# Computed Substitutions in a Minibinder Facing the R89–Y97 and L133–D135 Surfaces of a Bacterial DNA Repair Protein

Target, a bacterial DNA repair protein: MQQLSFLPGEMTPGERSLILRALQTLDRHLHEPGVAFTSTRAAREWLILNMAGLEREEFRVLYLNNQNQLIAGETLFTGTINRTEVHPREVIKRALYHNAAAVVLAHNHPSGEVTPSKADRLITERLVQALGLVDIRVPDHLIVGGNQVFSFAEHGLL

Starting design, a 64-residue minibinder: NPDAPVTDEEVEIVIEAKRLRARILREPPGSRVARAALDRLTELVERTGSPRAARLLRAVEAPQ

Structure prediction before any mutation:
Amino acid sequence: MQQLSFLPGEMTPGERSLILRALQTLDRHLHEPGVAFTSTRAAREWLILNMAGLEREEFRVLYLNNQNQLIAGETLFTGTINRTEVHPREVIKRALYHNAAAVVLAHNHPSGEVTPSKADRLITERLVQALGLVDIRVPDHLIVGGNQVFSFAEHGLL
Amino acid sequence: NPDAPVTDEEVEIVIEAKRLRARILREPPGSRVARAALDRLTELVERTGSPRAARLLRAVEAPQ
Repeated sequence: MQQLSFLPGEMTPGERSLILRALQTLDRHLHEPGVAFTSTRAAREWLILNMAGLEREEFRVLYLNNQNQLIAGETLFTGTINRTEVHPREVIKRALYHNAAAVVLAHNHPSGEVTPSKADRLITERLVQALGLVDIRVPDHLIVGGNQVFSFAEHGLL
Repeated sequence: NPDAPVTDEEVEIVIEAKRLRARILREPPGSRVARAALDRLTELVERTGSPRAARLLRAVEAPQ
């Protein structure tokens, strides 16, 4: 039997209940008026709970409404180290499908290091450019490693 | 159909519709440039039947 996931489906009932309550609490705070997903402690904790335990890199697009609340998230790709393939037009299609006003990019480094790679910076630039064609903002790109979250915006990279 | 996949063609339609809407909003209301852009957006919606372009057109027209 393989245990390839850190996610709730592999926990005791008590552990699952604790994580679900934590996520519910974070979701409530993330929907408070004036709260932007990218700039809050709740958003960072939400990302850590969802992504820090992943065994592989996953690159996700998080779709936001006009109030900067998270409305959906999708995995753009999963892969081994240095995967850089991106299809910007497909991201546009998904953002339009969700009626997103903005997207936050998020991915994890299983190593726990959060410094963006050259590939991370290049994919970010491509997606900002593509989504700009349809007036969809990219306010941040967040990298999760262990209990750390790196923000492109806070480091002047967006 | 709001659940239908978004096609490459619809992406191009939305890009053009957003450019036209931006022009309408940037120019004085009722100006020659704003009216021409509105006419082009209307024609785009009529020609393509795009629901997203139609939504953009309604948003520009909707104040009353």

All structures and binding effects described here came from computation; none was measured in an experiment.

## The site

The target surface combined positive charge with nonpolar patches. Its helices supplied R89, I92, K93, L96, Y97, L133 and V134, and its loops supplied N99 and D135. In the starting model, the binder's helix 1 covered much of this surface. Binder D8 paired with K93 and E12 with R89, while V11, V14 and I15 lay against I92, L96, L133 and V134. K18 rested on V134 and D135. Before the helix, loop residue V6 sat against K93, L96 and Y97. From helix 3, R52 hydrogen-bonded to the backbone of L96 and R55 to N99.

Each round below was compared with the incumbent, the best design up to that point.

## Helix 1 over R89, I92 and L133

Round 1 made a single substitution, V11I. It ranked worse, and the starting design remained the incumbent. V11 had sat against target I92; with isoleucine, the model gave no clear placement of the binder. The larger side chain may have been too bulky here.

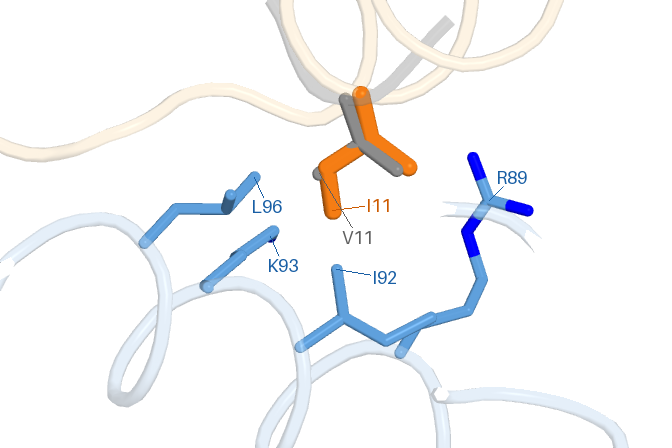
V11I, with the old side chain in gray, the new one in orange and target residues R89, I92, K93 and L96 in blue. The close-ups each come from a single predicted structure, whose polar contacts are dashed; the text goes by what most predictions agree on, which may be fewer bonds.

Round 2 combined A4Y, D8E, V11T and I15P. The set ranked far worse and was dropped. The incumbent's D8 pairing with K93, its V11 contact with I92 and its I15 contact with L133 could no longer be placed reliably. T11 put a polar group where a nonpolar one had faced I92, a possible contributor, but the four changes cannot be separated.

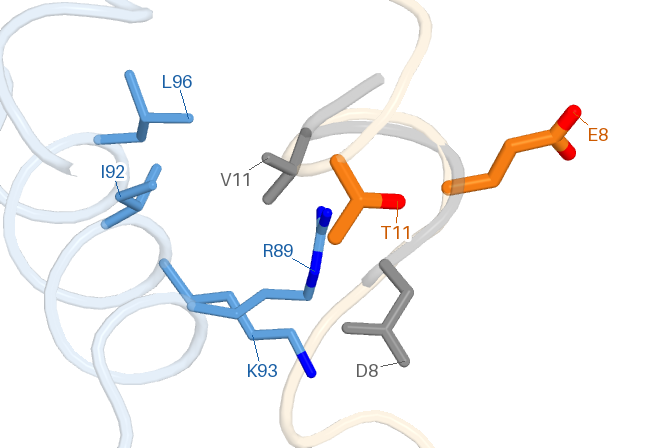
D8E and V11T, laid onto the earlier design's pose, near target residues R89, I92, K93 and L96.

Round 3 brought together D8R, E12I, V14F and R52Q. Predicted affinity fell by a large margin, so the incumbent stayed. Binder residues 8 and 12 had carried negative charge toward K93 and R89, and the variant had no dependable pose. Arginine at 8 would probably repel those positive residues, though the bundle hides each substitution's share.

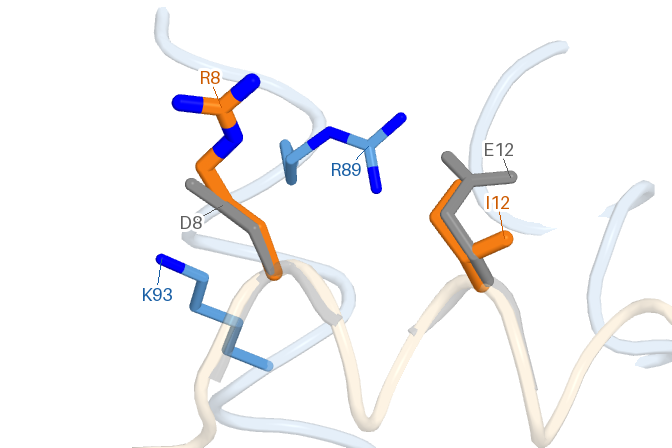
D8R and E12I, laid onto the earlier design's pose, near target residues R89 and K93.

Round 4 tested I15Q alone. It was strongly disfavored by the calculation and was not kept. I15 had rested on target L133, and the glutamine variant lost any well-defined docking. A polar amide is likely a poor partner for that nonpolar leucine.

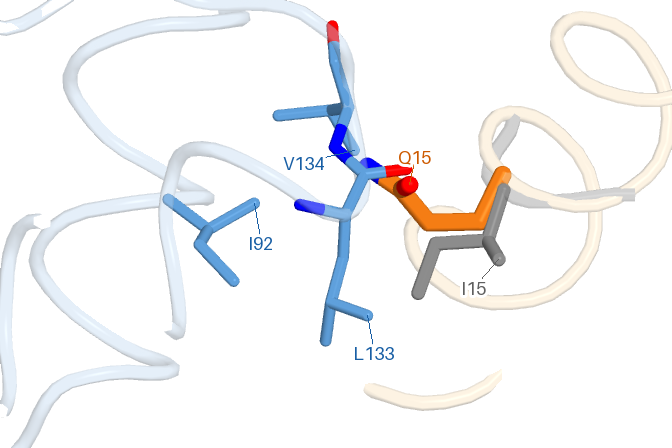
I15Q, laid onto the earlier design's pose, near target residues I92, L133 and V134.

## The V134–D135 end and the R89 pairing

Round 5 replaced a lysine through K18Y. The variant ranked better and became the incumbent. Both side chains lay against target V134 and D135, so the list of contacts did not change. The tyrosine's aromatic surface may have suited V134 better than lysine's flexible chain.

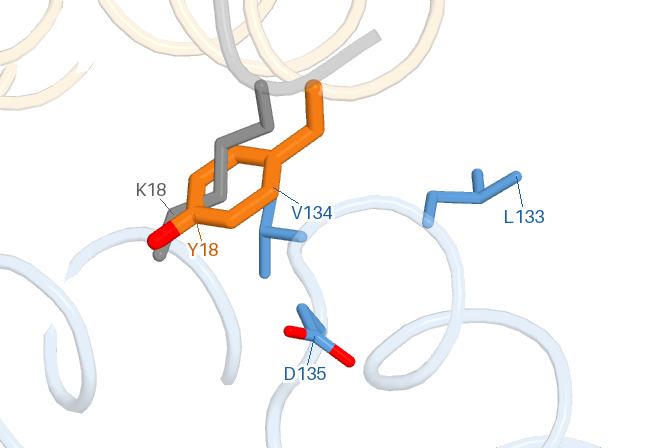
K18Y, near target residues L133, V134 and D135.

Round 6 introduced E12D. Predicted affinity increased, and the design carrying both Y18 and D12 became the incumbent. The salt bridge from position 12 to target R89 was kept. Elsewhere, D8 gained a salt bridge to R89 and a hydrogen bond to it from its own backbone, and V11 now touched R89 too. The shorter acid may have let more of the binder gather around that arginine.

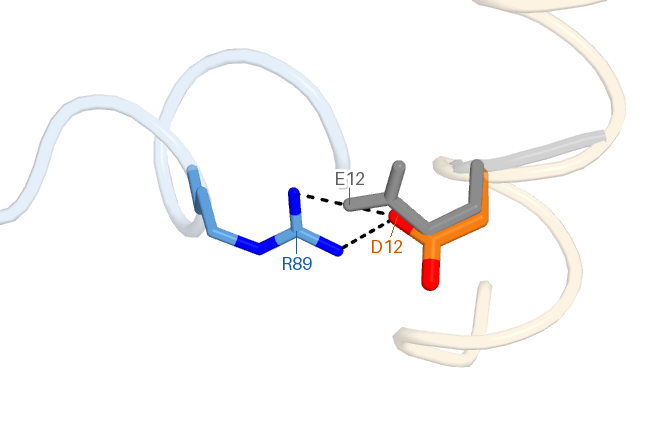
E12D, near target residue R89.

Round 7 changed the new tyrosine through Y18L. It was predicted to be highly deleterious, and Y18 was retained. The tyrosine's contacts with V134 and D135 gave way to an unsettled model. Leucine is nonpolar but has neither an aromatic ring nor a polar group, which may matter beside D135.

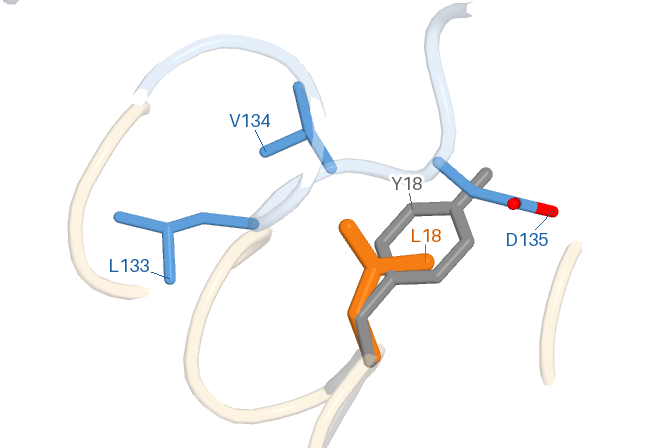
Y18L, laid onto the earlier design's pose, near target residues L133, V134 and D135.

## Across the loop, helix 1 and helix 3

Round 8 joined A4F, D8H, V11A and R52A. The combination ranked far worse and was discarded. In the incumbent, D8 paired with R89 and K93, V11 covered R89, I92 and K93, and R52 held the backbone of L96; none of these contacts could be confirmed in the variant. Losing aspartate's full negative charge could have hurt, but so could the other changes.

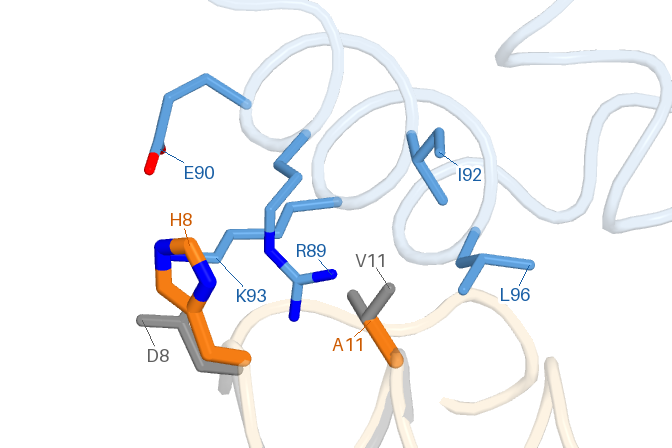
D8H and V11A, laid onto the earlier design's pose, near target residues R89, E90, I92, K93 and L96.

Round 9 took the loop substitution A4G by itself. It was predicted to be neutral, and the incumbent was left unchanged. A4 had made only marginal contact with target Y97, and G4 made none that persisted. Binder N1 did gain contact with Y97, including a hydrogen bond to its backbone, yet this brought no clear benefit. With so little side chain at position 4 before or after, a small effect was unsurprising.

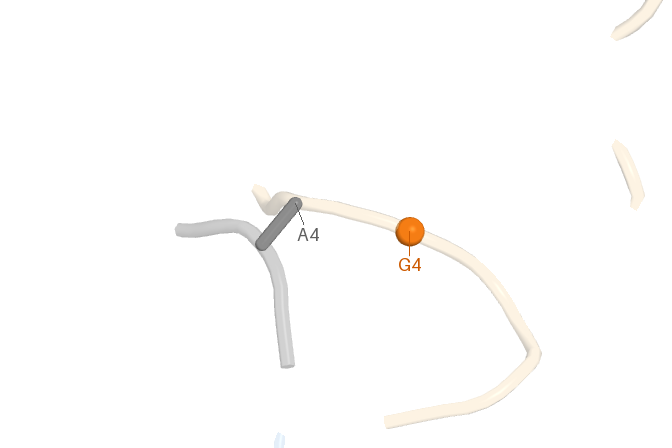
A4G, with the old binder laid onto the new pose and no target residue close enough to be drawn.

Round 10 paired D3E and D12E with I15A and R52Q. Predicted affinity decreased greatly, and the incumbent stood. D12 had bridged to R89, I15 had met L133 and R52 had held L96, but the variant gave no trustworthy arrangement of these contacts. Alanine's smaller nonpolar surface may have weakened the L133 contact; the design of the round leaves that unproven.

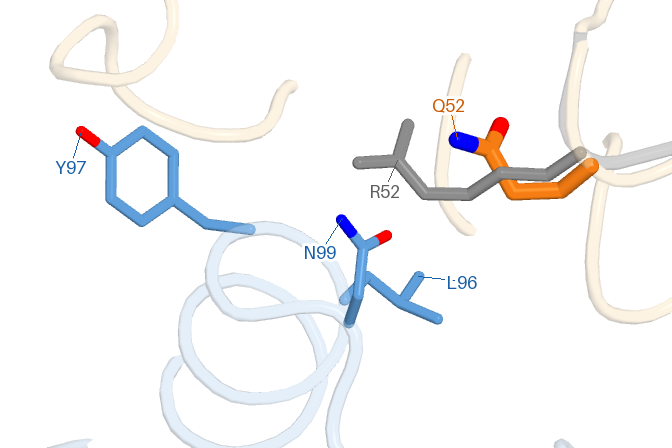
R52Q, laid onto the earlier design's pose, near target residues L96, Y97 and N99.

Round 11 applied D3F, V6L, D8R and I15V together. The result ranked far worse and was rejected. The binder was modelled on a different part of the target: L6 lay against R21 and A22, R8 formed a salt bridge with E45, and V15 touched E45 and L49. Arginine's positive charge may have favored E45 over the original R89 and K93, although the move cannot be assigned to one substitution.

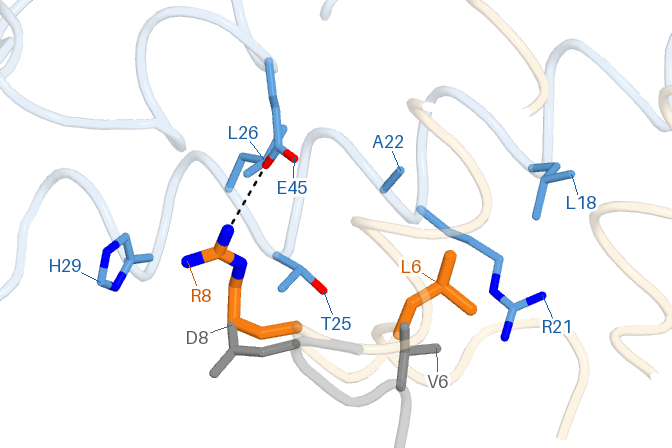
D8R and V6L, with the old binder laid onto the new pose, near target residues L18, R21, A22, T25, L26, H29 and E45.

Round 12 isolated D3L. It was disfavored by the calculation, and D3 was kept. D3 had only brushed target Y97, whereas L3 lay more fully against it. The added contact therefore does not explain the poorer ranking, and the model offers no evident reason.

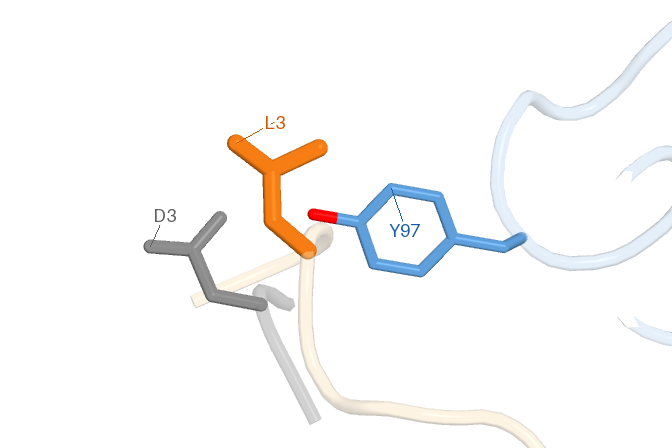
D3L, near target residue Y97.

Round 13 moved to helix 3 with R52N. The variant ranked worse and was set aside. R52's side chain had hydrogen-bonded to the backbone of L96 and covered that residue; N52 kept only slight contact. Asparagine is probably too short to replace the arginine.

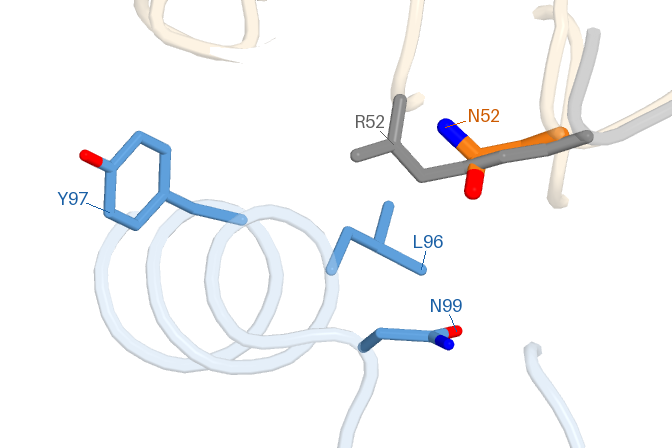
R52N, near target residues L96, Y97 and N99.

## Return to the charged face and the loop

Round 14 tried D12F. Predicted affinity dropped sharply, leaving the incumbent in place. The aspartate's salt bridge with R89 was lost as the modelled pose became uncertain. Phenylalanine has no negative charge to offer the arginine, a likely reason for the decline.

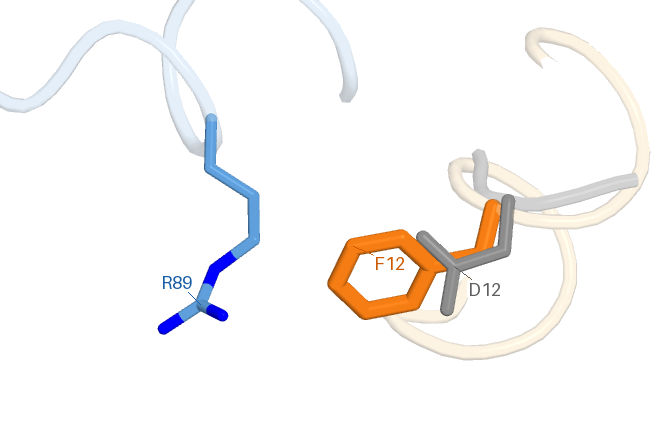
D12F, near target residue R89.

Round 15 examined V6L on its own. This one ranked far worse, so V6 remained. Valine had touched K93, L96 and Y97; leucine instead lay against N99, with a backbone-to-backbone hydrogen bond to Y97. The binder shifted, and D8 lost its contacts with R89. Leucine's extra size may not have fitted the original pocket.

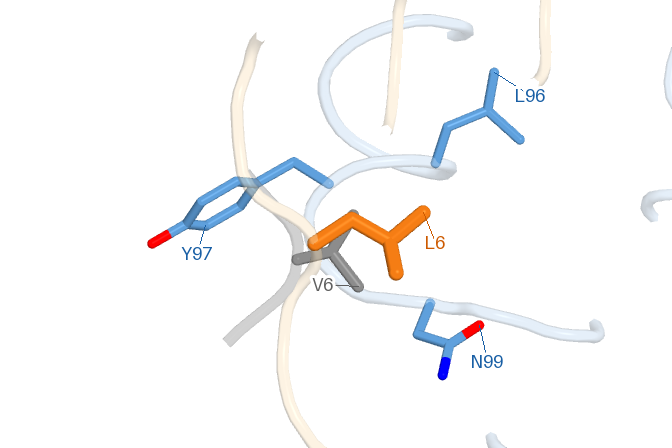
V6L, with the old binder laid onto the new pose, near target residues L96, Y97 and N99.

Round 16 put an acid on the nonpolar stripe of helix 1 with V11E. It was predicted to be strongly deleterious and was not adopted. V11 had covered R89, I92 and K93, but the glutamate variant had no well-resolved interface. Despite the positive neighbors, a charged side chain was probably unsuited to I92.

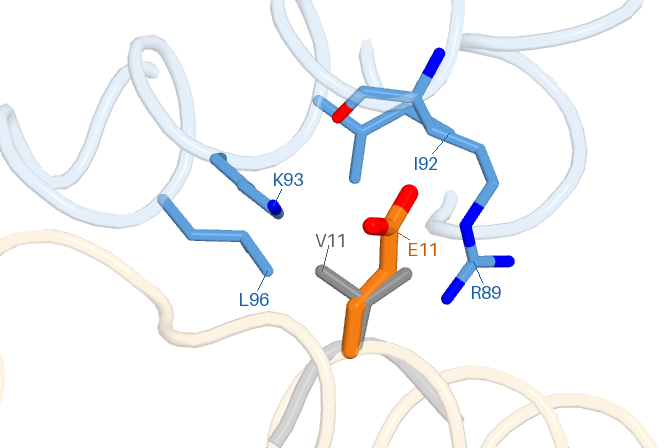
V11E, laid onto the earlier design's pose, near target residues R89, I92, K93 and L96.

Round 17 grouped N1S, A4G, R55K and P63A. The group ranked better and became the incumbent. S1 hydrogen-bonded to Y97 through both its backbone and its side chain, and lay against that residue; N1 had made no lasting contact in the previous incumbent. Positions 4, 55 and 63 made no steady contact in the variant. Serine's small, polar side chain may have suited the exposed Y97 backbone, but the gain belongs to the group. A4G alone had been neutral.

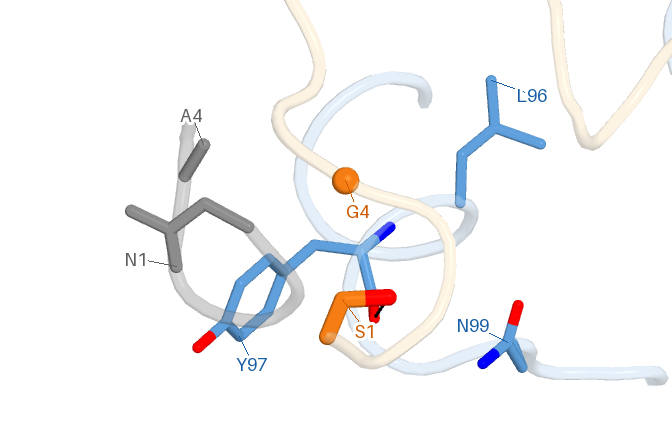
N1S and A4G, with the old binder laid onto the new pose, near target residues L96, Y97 and N99.

Round 18 substituted D8V. It ranked far worse, and the incumbent held. D8 had formed salt bridges with R89 and K93, but no reliable contacts remained with valine. The loss of negative charge beside two positive residues is a plausible cause.

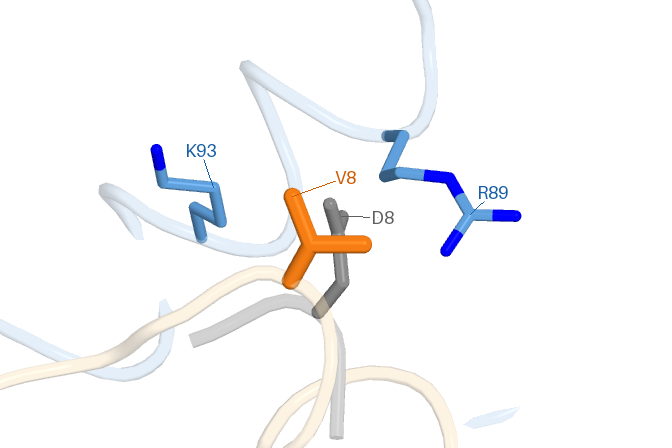
D8V, near target residues R89 and K93.

## The complete interface

The best design overall was the one from round 17, carrying N1S, A4G, E12D, K18Y, R55K and P63A. It ranked far better than the starting design, with a confidently modelled interface.

Final design: SPDGPVTDEEVDIVIEAYRLRARILREPPGSRVARAALDRLTELVERTGSPRAAKLLRAVEAAQ

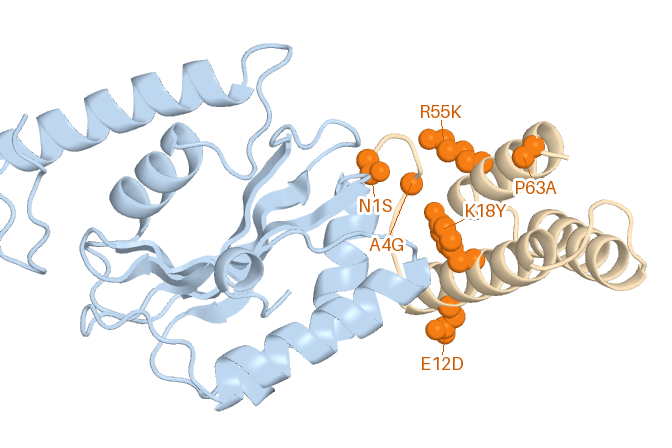
The whole final complex, with the target in pale blue, the binder in pale orange and the side chains that differ from the start as orange spheres.

## What this target wants from a binder

The predictions favor negative charge at binder positions 8 and 12, facing R89 and K93. Aspartate was preferred to glutamate at 12, while valine at 8 and phenylalanine at 12 were each strongly disfavored. Glutamate at 8 was seen only within a losing group, so it remains unresolved.

Between these acids and beyond them, the helix needs nonpolar side chains of the right size. Valine at 11 was preferred to both isoleucine and glutamate, and isoleucine at 15 to glutamine. V14 also belongs to this nonpolar face, although its only replacement was tested in a group. At 18, tyrosine was favored over lysine and, by a wide margin, over leucine.

Around L96 and Y97, the calculations favor valine at 6 and a long, hydrogen-bonding arginine at 52. Leucine at 6 and asparagine at 52 are best avoided. Serine at 1 is promising, but its benefit was never separated from its companions. Leucine at 3 showed that more contact with Y97 need not improve the predicted result.